# Mutating a minibinder against a SycD/LcrH family chaperone

The target was a type III secretion system chaperone of the SycD/LcrH family, from Enterobacteriaceae. Its sequence may represent one domain of the protein.

Target sequence: MDNENDVLMEDLLSKISEENREQFIEDLFESGATRKQLYGIPDSLMNGFYACAYEYYQKGEIDKAEHFFKFLMMYDFYNPDYAFGLAAVYQLKQDYKHALDIYAIAYALDDDNLRAIFEAGQCYMHLHNYSKARDSFEEVVAHEKDPELVKRAEVYLKALTKINDSDEDHNHVRNNK

The binding site was a mostly helical surface, with aromatic and aliphatic side chains among a few charged ones. The starting minibinder had 65 residues and lay against it with two helices, the second of which also reached the target's N-terminal segment.

Starting binder sequence: SLKELEKEEIDLLEKLQELYKKLVKPKSDPDGDPDDTKKISDEIYDALVEVNKVKDEIYRAEKRR

A model of the two together, with the target as the first chain:
């Protein structure tokens, strides 16, 4: 259900869909400078807080990691690493809808980050959206250069070939593959 | 008010910057409490939670206009 304490984040996420994602990012880009620049926050503090957030994430202190990544993203929305980190926190909290929206932001900010698309595929798996999970992993296999990530995506695609919704059974006829 | 919330945000950001300087600064007190790093880290976290809360309040106030 909706979290009233995260009104800023929820509003940003509600404006994102696959149909208007690029327009949403263009609107943010046209709005100008990051909030970090507006308040004079030093890069050294932002980098240090990023290191803290990542360490808390690695240690499993998820609430702390969440607050650090929220701060980072609110004051530098254009940094794809901050978006990726916050999405990863939501994924660990099993909030796959918010994770998906924020992975979409991370990918829009860095379209070489096919790790974000891979993670989105895993979130779609948990939400039982197998069509979008398949699309995500296919994009990874088609464009990712890291052979280990491609190999992992192929495992998911193989598993998804065995999973059909009720109208996918016509693929049965080619099952000697 | 919105002006009061924005002043609170700036004050908290300044506090965060000062706390961070203390965290990364080389030790200036060789007899200091070995828990000082944890205390500063806890203060940073608490202030950061408050910044996030104040930003949410500012956002709500801006949406009402």
């Amino acid at each position: 259900m909706d979290n009233e304490n995260d009104v800023l984040m929820e509003d940003l996420l509600s404006k994102i869909s696959e149909e208007n994602r690029e327009q949403f990012i263009e609107d943010l880009f046209e709005s100008g400078a990051t909030r970090k620049q507006l308040y004079g926050i030093p890069d050294s503090l932002m980098n240090g807080f990023y290191a803290c957030a990542y360490e808390y994430y690695q240690k499993g202190e998820i609430d702390k990691a969440e607050h650090f990544f929220k701060f980072l993203m609110m004051y530098d929305f254009y940094n794809p690493d901050y978006a990726f980190g916050l999405a990863a926190v939501y994924q660990l909290k099993q909030d796959y809808k918010h994770a998906l929206d924020i992975y979409a932001i991370a990918y829009a900010l860095d379209d070489d980050n096919l790790r974000a698309i891979f993670e989105a595929g895993q979130c779609y798996m948990h939400l039982h959206n197998y069509s979008k999970a398949r699309d995500s992993f296919e994009e990874v296999v088609a464009h990712e250069k890291d052979p280990e990530l491609v190999k992992r995506a192929e495992v998911y695609l193989k598993a998804l070939t065995k999973i059909n919704d009720s109208d996918e059974d016509h693929n049965h006829v080619r099952n000697n593959k | 008010s919105l002006k009061e919330l924005e002043k609170e945000e700036i004050d908290l950001l300044e506090k965060l910057q000062e706390l961070y300087k203390k965290l990364v600064k080389p030790k200036s007190d060789p007899d200091g409490d070995p828990d000082d790093t944890k205390k500063i880290s806890d203060e940073i976290y608490d202030a950061l939670v408050e910044v996030n809360k104040v930003k949410d309040e500012i956002y709500r106030a801006e949406k009402r206009r």

Every structure and outcome here was computed rather than measured, so even a plausible effect on binding remains a prediction. At each step, a script mutated the working design, meaning the best binder so far, and the variant was compared with it.

## Step 1: E9S

E9S was computed to be strongly unfavorable. In the binder's first helix, E9 had hydrogen-bonded to target Y39 and Y75 and rested against Y39. With serine, the binder could not be placed reliably, and the mutation was dropped. Serine probably lacked the reach and the carboxylate needed to engage both tyrosines.

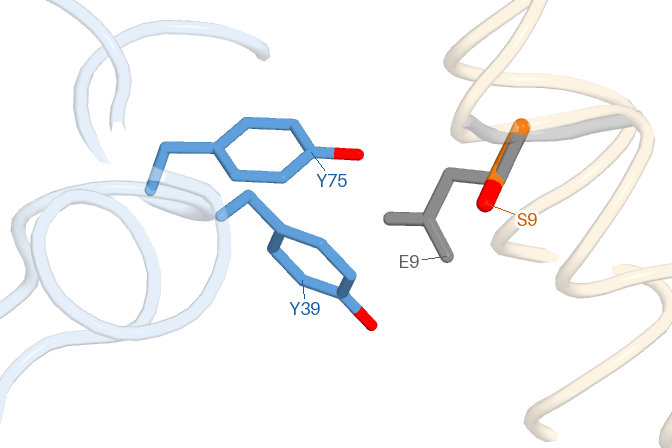
E9S overlaid on the earlier pose, with the old side chain in gray, the new one in orange and target Y39 and Y75 in blue. Each close-up shows one of several predicted models, with close polar atoms joined by dashes; the discussion ignores those that don't recur across predictions.

## Step 2: E9V and D42Q

Together, E9V and D42Q were also computed to be strongly unfavorable, and were discarded. No dependable pose emerged. Valine could not make glutamate's hydrogen bonds, whereas D42, in the second helix, had only grazed target K64. Given step 1, position 9 was the likelier cause.

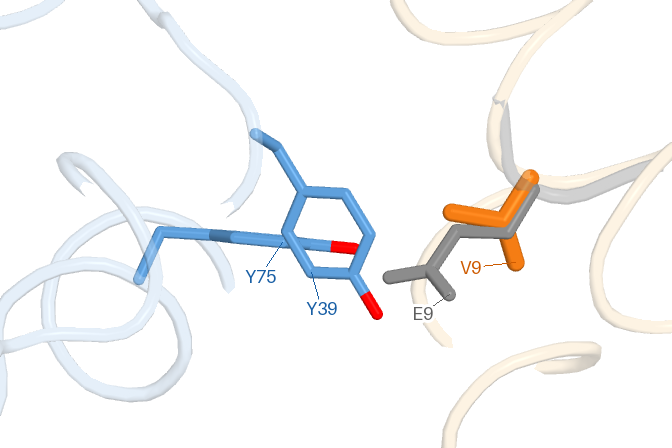
E9V overlaid on the earlier pose, beside target Y39 and Y75.

## Step 3: V51T and E57Q

The combination of V51T and E57Q, both in the second helix, was computed to be favorable. Threonine, shaped like valine but bearing a hydroxyl, kept the packing against target F71 and Y75. Position 57 had no lasting target contact before or after. Nearby, binder N52 gained packing on target F71, and binder K55 on target R35. The helix may have settled more closely, though neither mutation could be credited alone. Both entered the working design.

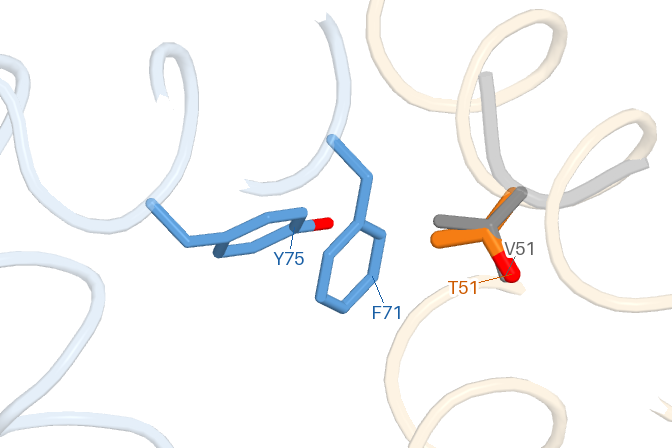
V51T beside target F71 and Y75.

## Step 4: Y20L and D42Q

Y20L with D42Q was computed to be highly unfavorable and was rejected. In the first helix, Y20 had hydrogen-bonded to the backbone of target S44 and lain against L45, G48 and F49. Leucine kept only the L45 and F49 contacts, while position 42 still just brushed target K64. Small gains by binder D56 and R60 at the target's N-terminus did not compensate. A flat ring may have suited this surface better than a branched chain, but D42Q could also have contributed.

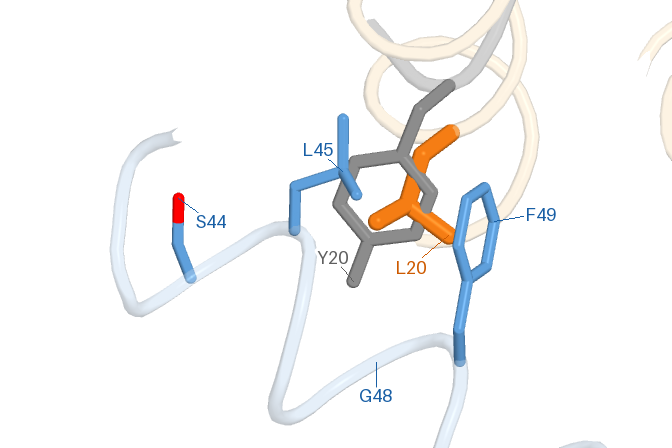
Y20L with target S44, L45, G48 and F49.

## Step 5: D56E

D56E was computed to be roughly neutral, leaving the working design unchanged. Binder D56, late in the second helix, had hydrogen-bonded to the backbone of target V7 and L8 and packed on V7. The longer glutamate held no steady contact, which suggested that those interactions contributed little.

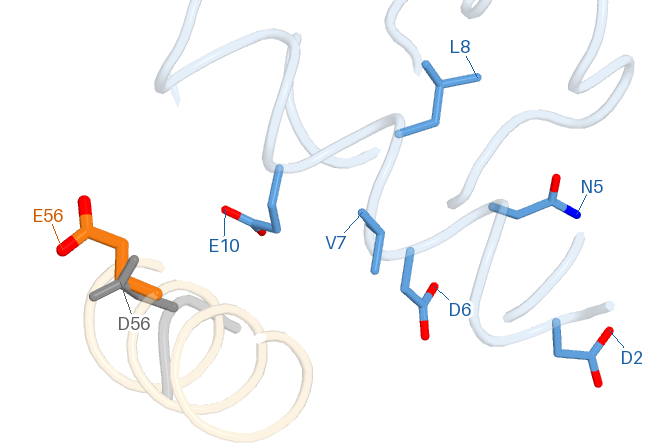
D56E near the target's N-terminal residues, including N5, V7 and L8.

## Step 6: E9L and D56F

The pair E9L and D56F was computed to be very unfavorable, gave no trustworthy pose and was set aside. Neither new side chain could reproduce its predecessor's hydrogen bonds. Since those of D56 had just appeared dispensable, the loss of E9's bonds to target Y39 and Y75 was the better explanation, although the bulky phenylalanine may have added to it.

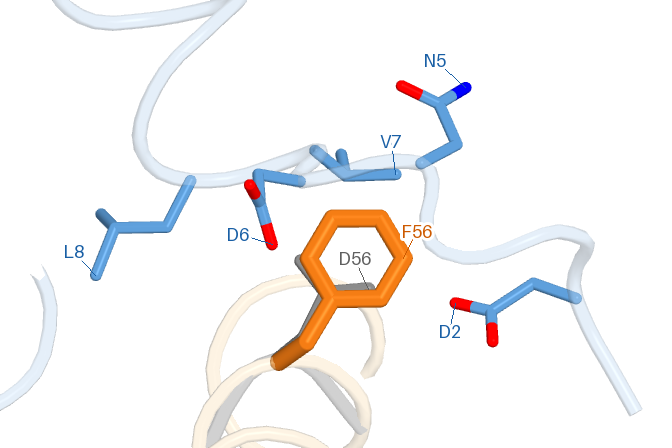
D56F overlaid on the earlier pose, near target N5, V7 and L8.

## Step 7: L13Q and T51I

L13Q and T51I together were computed to be strongly unfavorable and were not kept. From the first helix, L13 had nestled among target Y39, I41, F71 and Y75, with binder T51 touching the last two. The variant's placement was uncertain. A polar amide in this hydrophobic cluster could have been costly, as could crowding by the larger isoleucine.

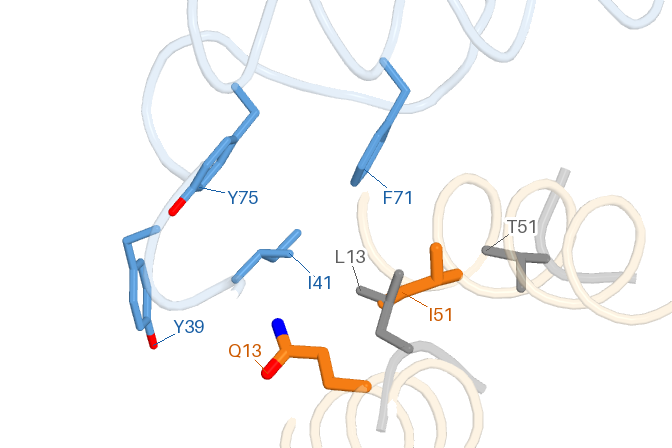
L13Q and T51I with target Y39, I41, F71 and Y75.

## Step 8: Q57M and K63Q

Q57M with K63Q was computed to be about neutral, so neither was adopted. Position 57 again made no steady contact. In the binder's C-terminal loop, K63Q removed a salt bridge to target D11, and binder K55 also lost its packing on target R35. Water competes well for exposed charges, which may explain why the bridge was worth so little.

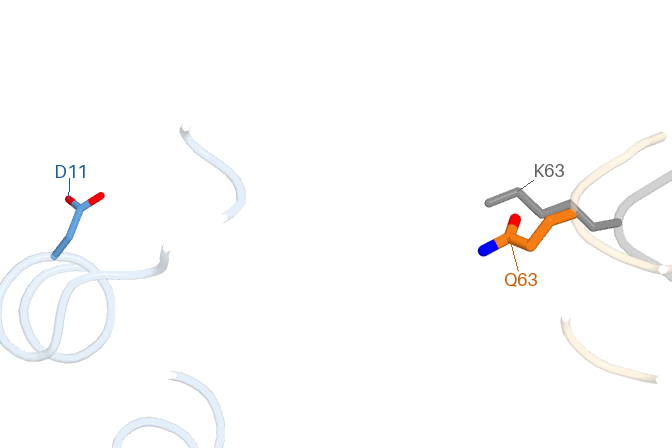
K63Q near target D11.

## Step 9: Y20M and R60E

The joint effect of Y20M and R60E was computed to be highly unfavorable. The variant had no credible pose and was abandoned. Flexible methionine replaced the ring that had covered target L45, G48 and F49, while R60E reversed the charge of a second-helix residue touching target V7. The echo of step 4 pointed tentatively to the missing ring.

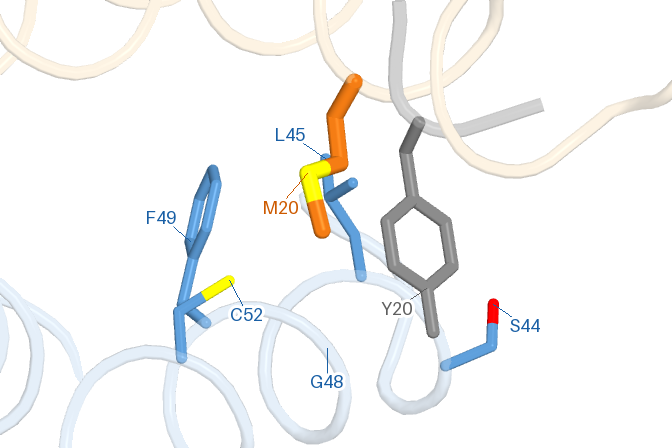
Y20M with target S44, L45, G48, F49 and C52.

## Step 10: E9R and Y20W

E9R combined with Y20W was computed to be very unfavorable and was rejected, with the binding geometry unresolved. Arginine put a positive charge where glutamate had bonded to target Y39 and Y75. Tryptophan kept a ring at position 20, but a larger one. Because the position 9 mutation could have explained the whole loss, little was learned about tryptophan.

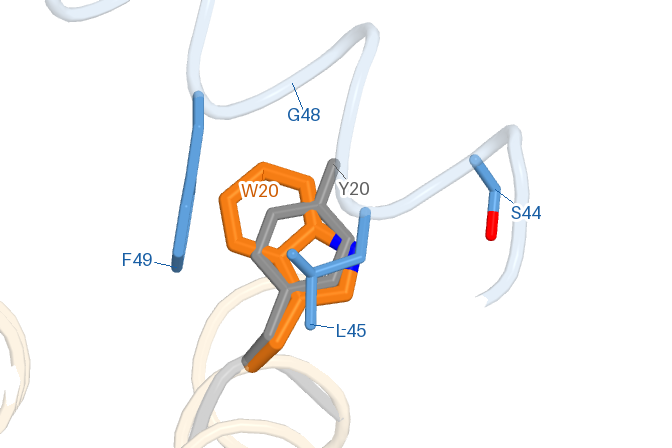
Y20W overlaid on the earlier pose, beside target S44, L45, G48 and F49.

## Step 11: V49G

On its own, V49G was computed to be strongly unfavorable and was discarded. Valine had packed on target H67 from the middle of the second helix, and glycine scarcely reached it. Binder Y45 also lost its hydrogen bond to H67 and its packing on target F68, and binder L48 lost contact with H67. Glycine, which lacks a side chain and favors helices poorly, probably loosened this whole stretch.

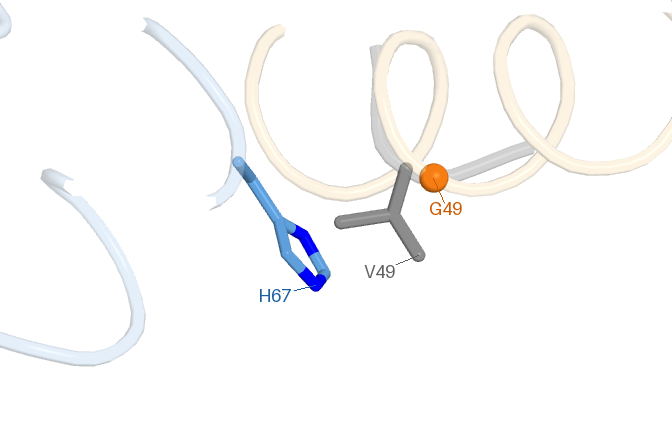
V49G beside target H67.

## Step 12: S41L and L48I

S41L and L48I were jointly computed to be favorable, and both joined the working design. Binder S41, in the second helix, had made no steady contact, while leucine lightly touched target C52 and Y56. I48 met the same target residues as L48: F49, H67, F68 and F71. A better fit among these rings or greater helix stability from L41 was conceivable, but the contacts did not settle the matter.

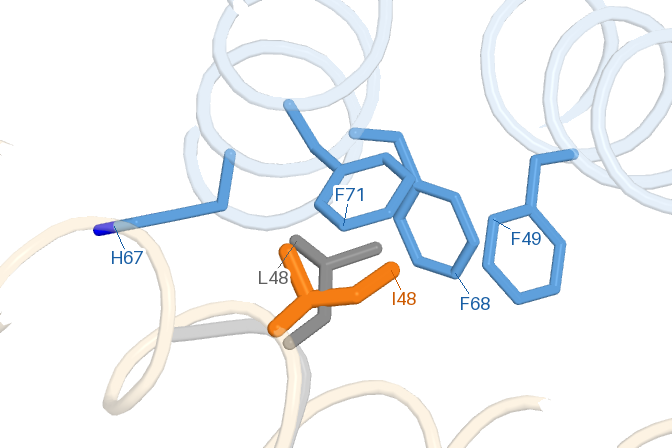
L48I among target F49, H67, F68 and F71.

## Step 13: Y20H and D56N

Y20H with D56N was computed to be essentially neutral, and the working design stood. Histidine kept the hydrogen bond to the backbone of target S44 and the packing on S44 and L45, but lost G48 and F49. Binder N56 hydrogen-bonded to the backbone of target N5, V7 and L8, and binder K53 gained contact with N5. A smaller ring seemed adequate at position 20, unless these gains masked a cost.

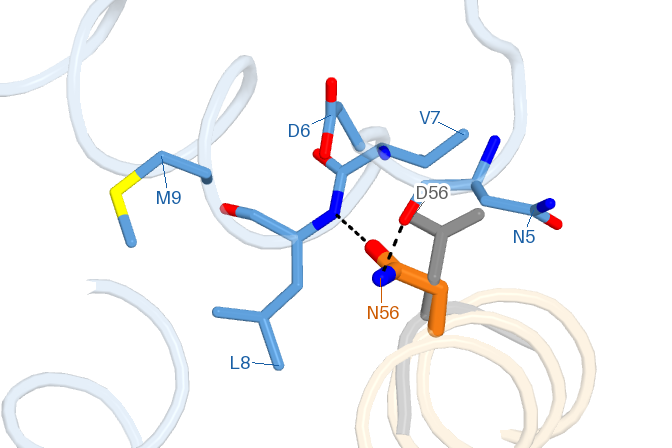
D56N with target N5, D6, V7, L8 and M9.

## Step 14: Y20H and K63N

Paired with K63N, Y20H was again computed to be about neutral, and the variant was not retained. Binder H20 rested on target S44 and L45, this time without the hydrogen bond. Position 63 lost its salt bridge to target D11, and binder E9 lost its packing on target Y75. Comparison with leucine and methionine suggested that a flat ring at position 20 mattered more than the hydrogen bond.

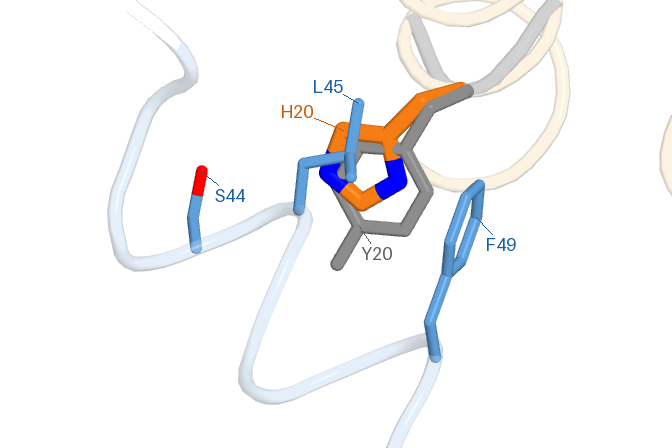
Y20H beside target S44, L45 and F49, with the old binder overlaid on the new pose.

## Step 15: Y59N and R60L

The effect of Y59N and R60L was computed to be close to neutral, so they were not carried forward. Near the end of the second helix, Y59 had packed on target V7, L8 and D11 and hydrogen-bonded to D11, while R60 had touched V7. All these contacts disappeared. Binder N52 gained packing on target K70 and binder D56 formed a salt bridge with it, perhaps offsetting an already modest loss.

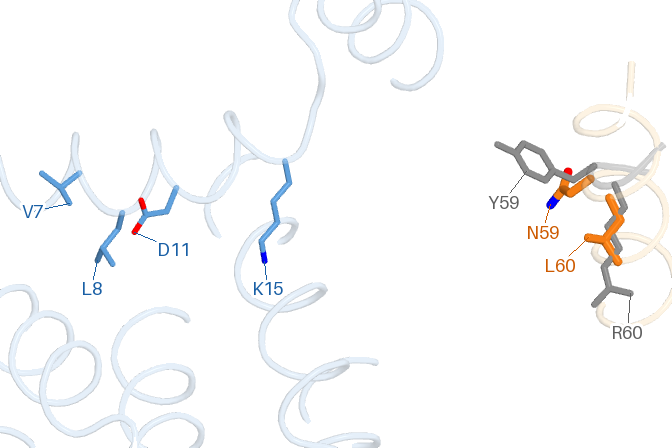
Y59N and R60L near target V7, L8, D11 and K15.

## Step 16: E9D

E9D was computed to be unfavorable and was dropped. Aspartate kept the charge but, one methylene shorter, only skimmed target Y39 and Y75 and lost both hydrogen bonds. Binder L13, Q17 and T51 lost packing on target F71, P42 and Y75, respectively, although binder K55 gained a hydrogen bond to Y75. Position 9 appeared to need glutamate's length as well as its charge.

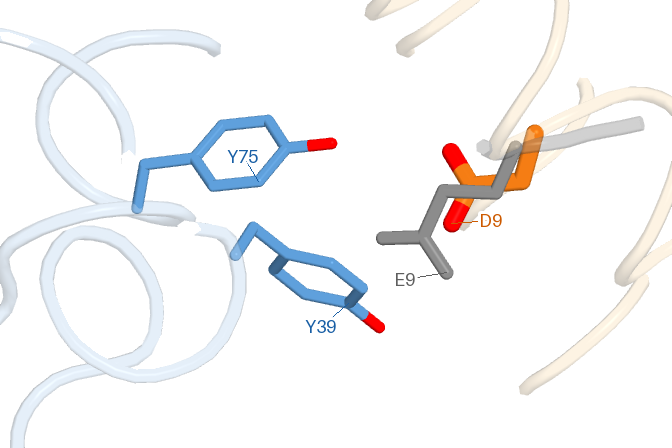
E9D beside target Y39 and Y75.

## Step 17: R60E

Alone, R60E was computed to be roughly neutral and was not adopted. Glutamate gave up the packing on target V7 and just grazed E4, while binder Y59 lost its hold on target D11. This tolerance made Y20M the likelier source of the loss in step 9, although the working design had since changed.

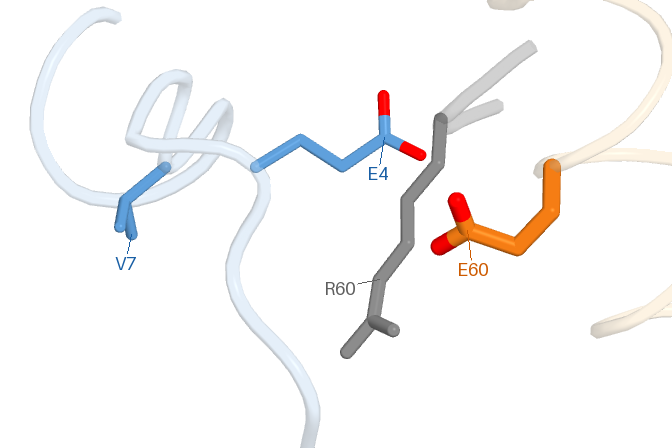
R60E near target E4 and V7.

## Step 18: K55V

K55V was computed to be favorable and entered the working design. In the second helix, lysine had packed on target R35, M74 and Y75, bringing its positive charge close to that of R35. Valine kept all three contacts without the charge. Binder E9 gained a salt bridge to R35, although it lost packing on Y75 and binder Q17 lost target P42. Relieving the repulsion and letting R35 pair with E9 probably explained the gain.

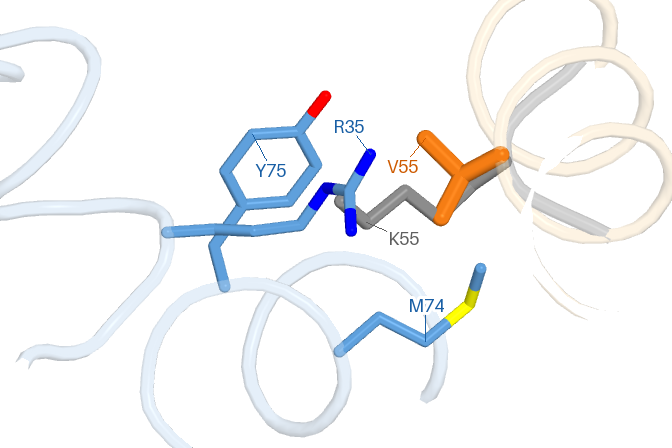
K55V beside target R35, M74 and Y75, with the old binder overlaid on the new pose.

## What the target wants from a binder

The best design overall carried S41L, L48I, V51T, K55V and E57Q. It was computed to be far more favorable than the start, with a confidently modelled interface.

Final binder sequence: SLKELEKEEIDLLEKLQELYKKLVKPKSDPDGDPDDTKKILDEIYDAIVETNKVVDQIYRAEKRR

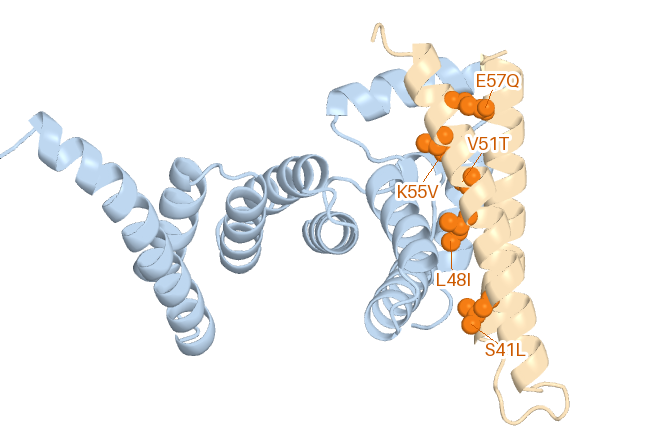
The final complex, with the target in pale blue, the binder in pale orange and the side chains that differ from the start as orange spheres.

The predictions favored glutamate at binder position 9, long enough to reach target Y39 and Y75 and pair with R35, together with an uncharged, hydrophobic residue at 55. At 20 they favored a flat ring against target S44 and L45, with tyrosine retained and histidine tolerated.

Binder L13, L16, I44, I48 and T51 covered the aromatic patch formed by target F49, F68, F71 and Y75, while binder Y45, V49 and N52 held target H67. The models supported aliphatic or compact side chains over the patch, with hydrogen-bonding partners beside H67, although L16, I44, Y45 and N52 were never varied. Contacts from binder positions 56, 59, 60 and 63 to the target's N-terminal segment appeared dispensable.

The predictions argued against shortening or neutralizing binder E9, placing glycine at 49 or keeping a positive charge beside target R35. Less certainly, because the mutations came in pairs, they also disfavored a non-aromatic residue at binder position 20 and the combination of a polar residue at 13 with a larger one at 51.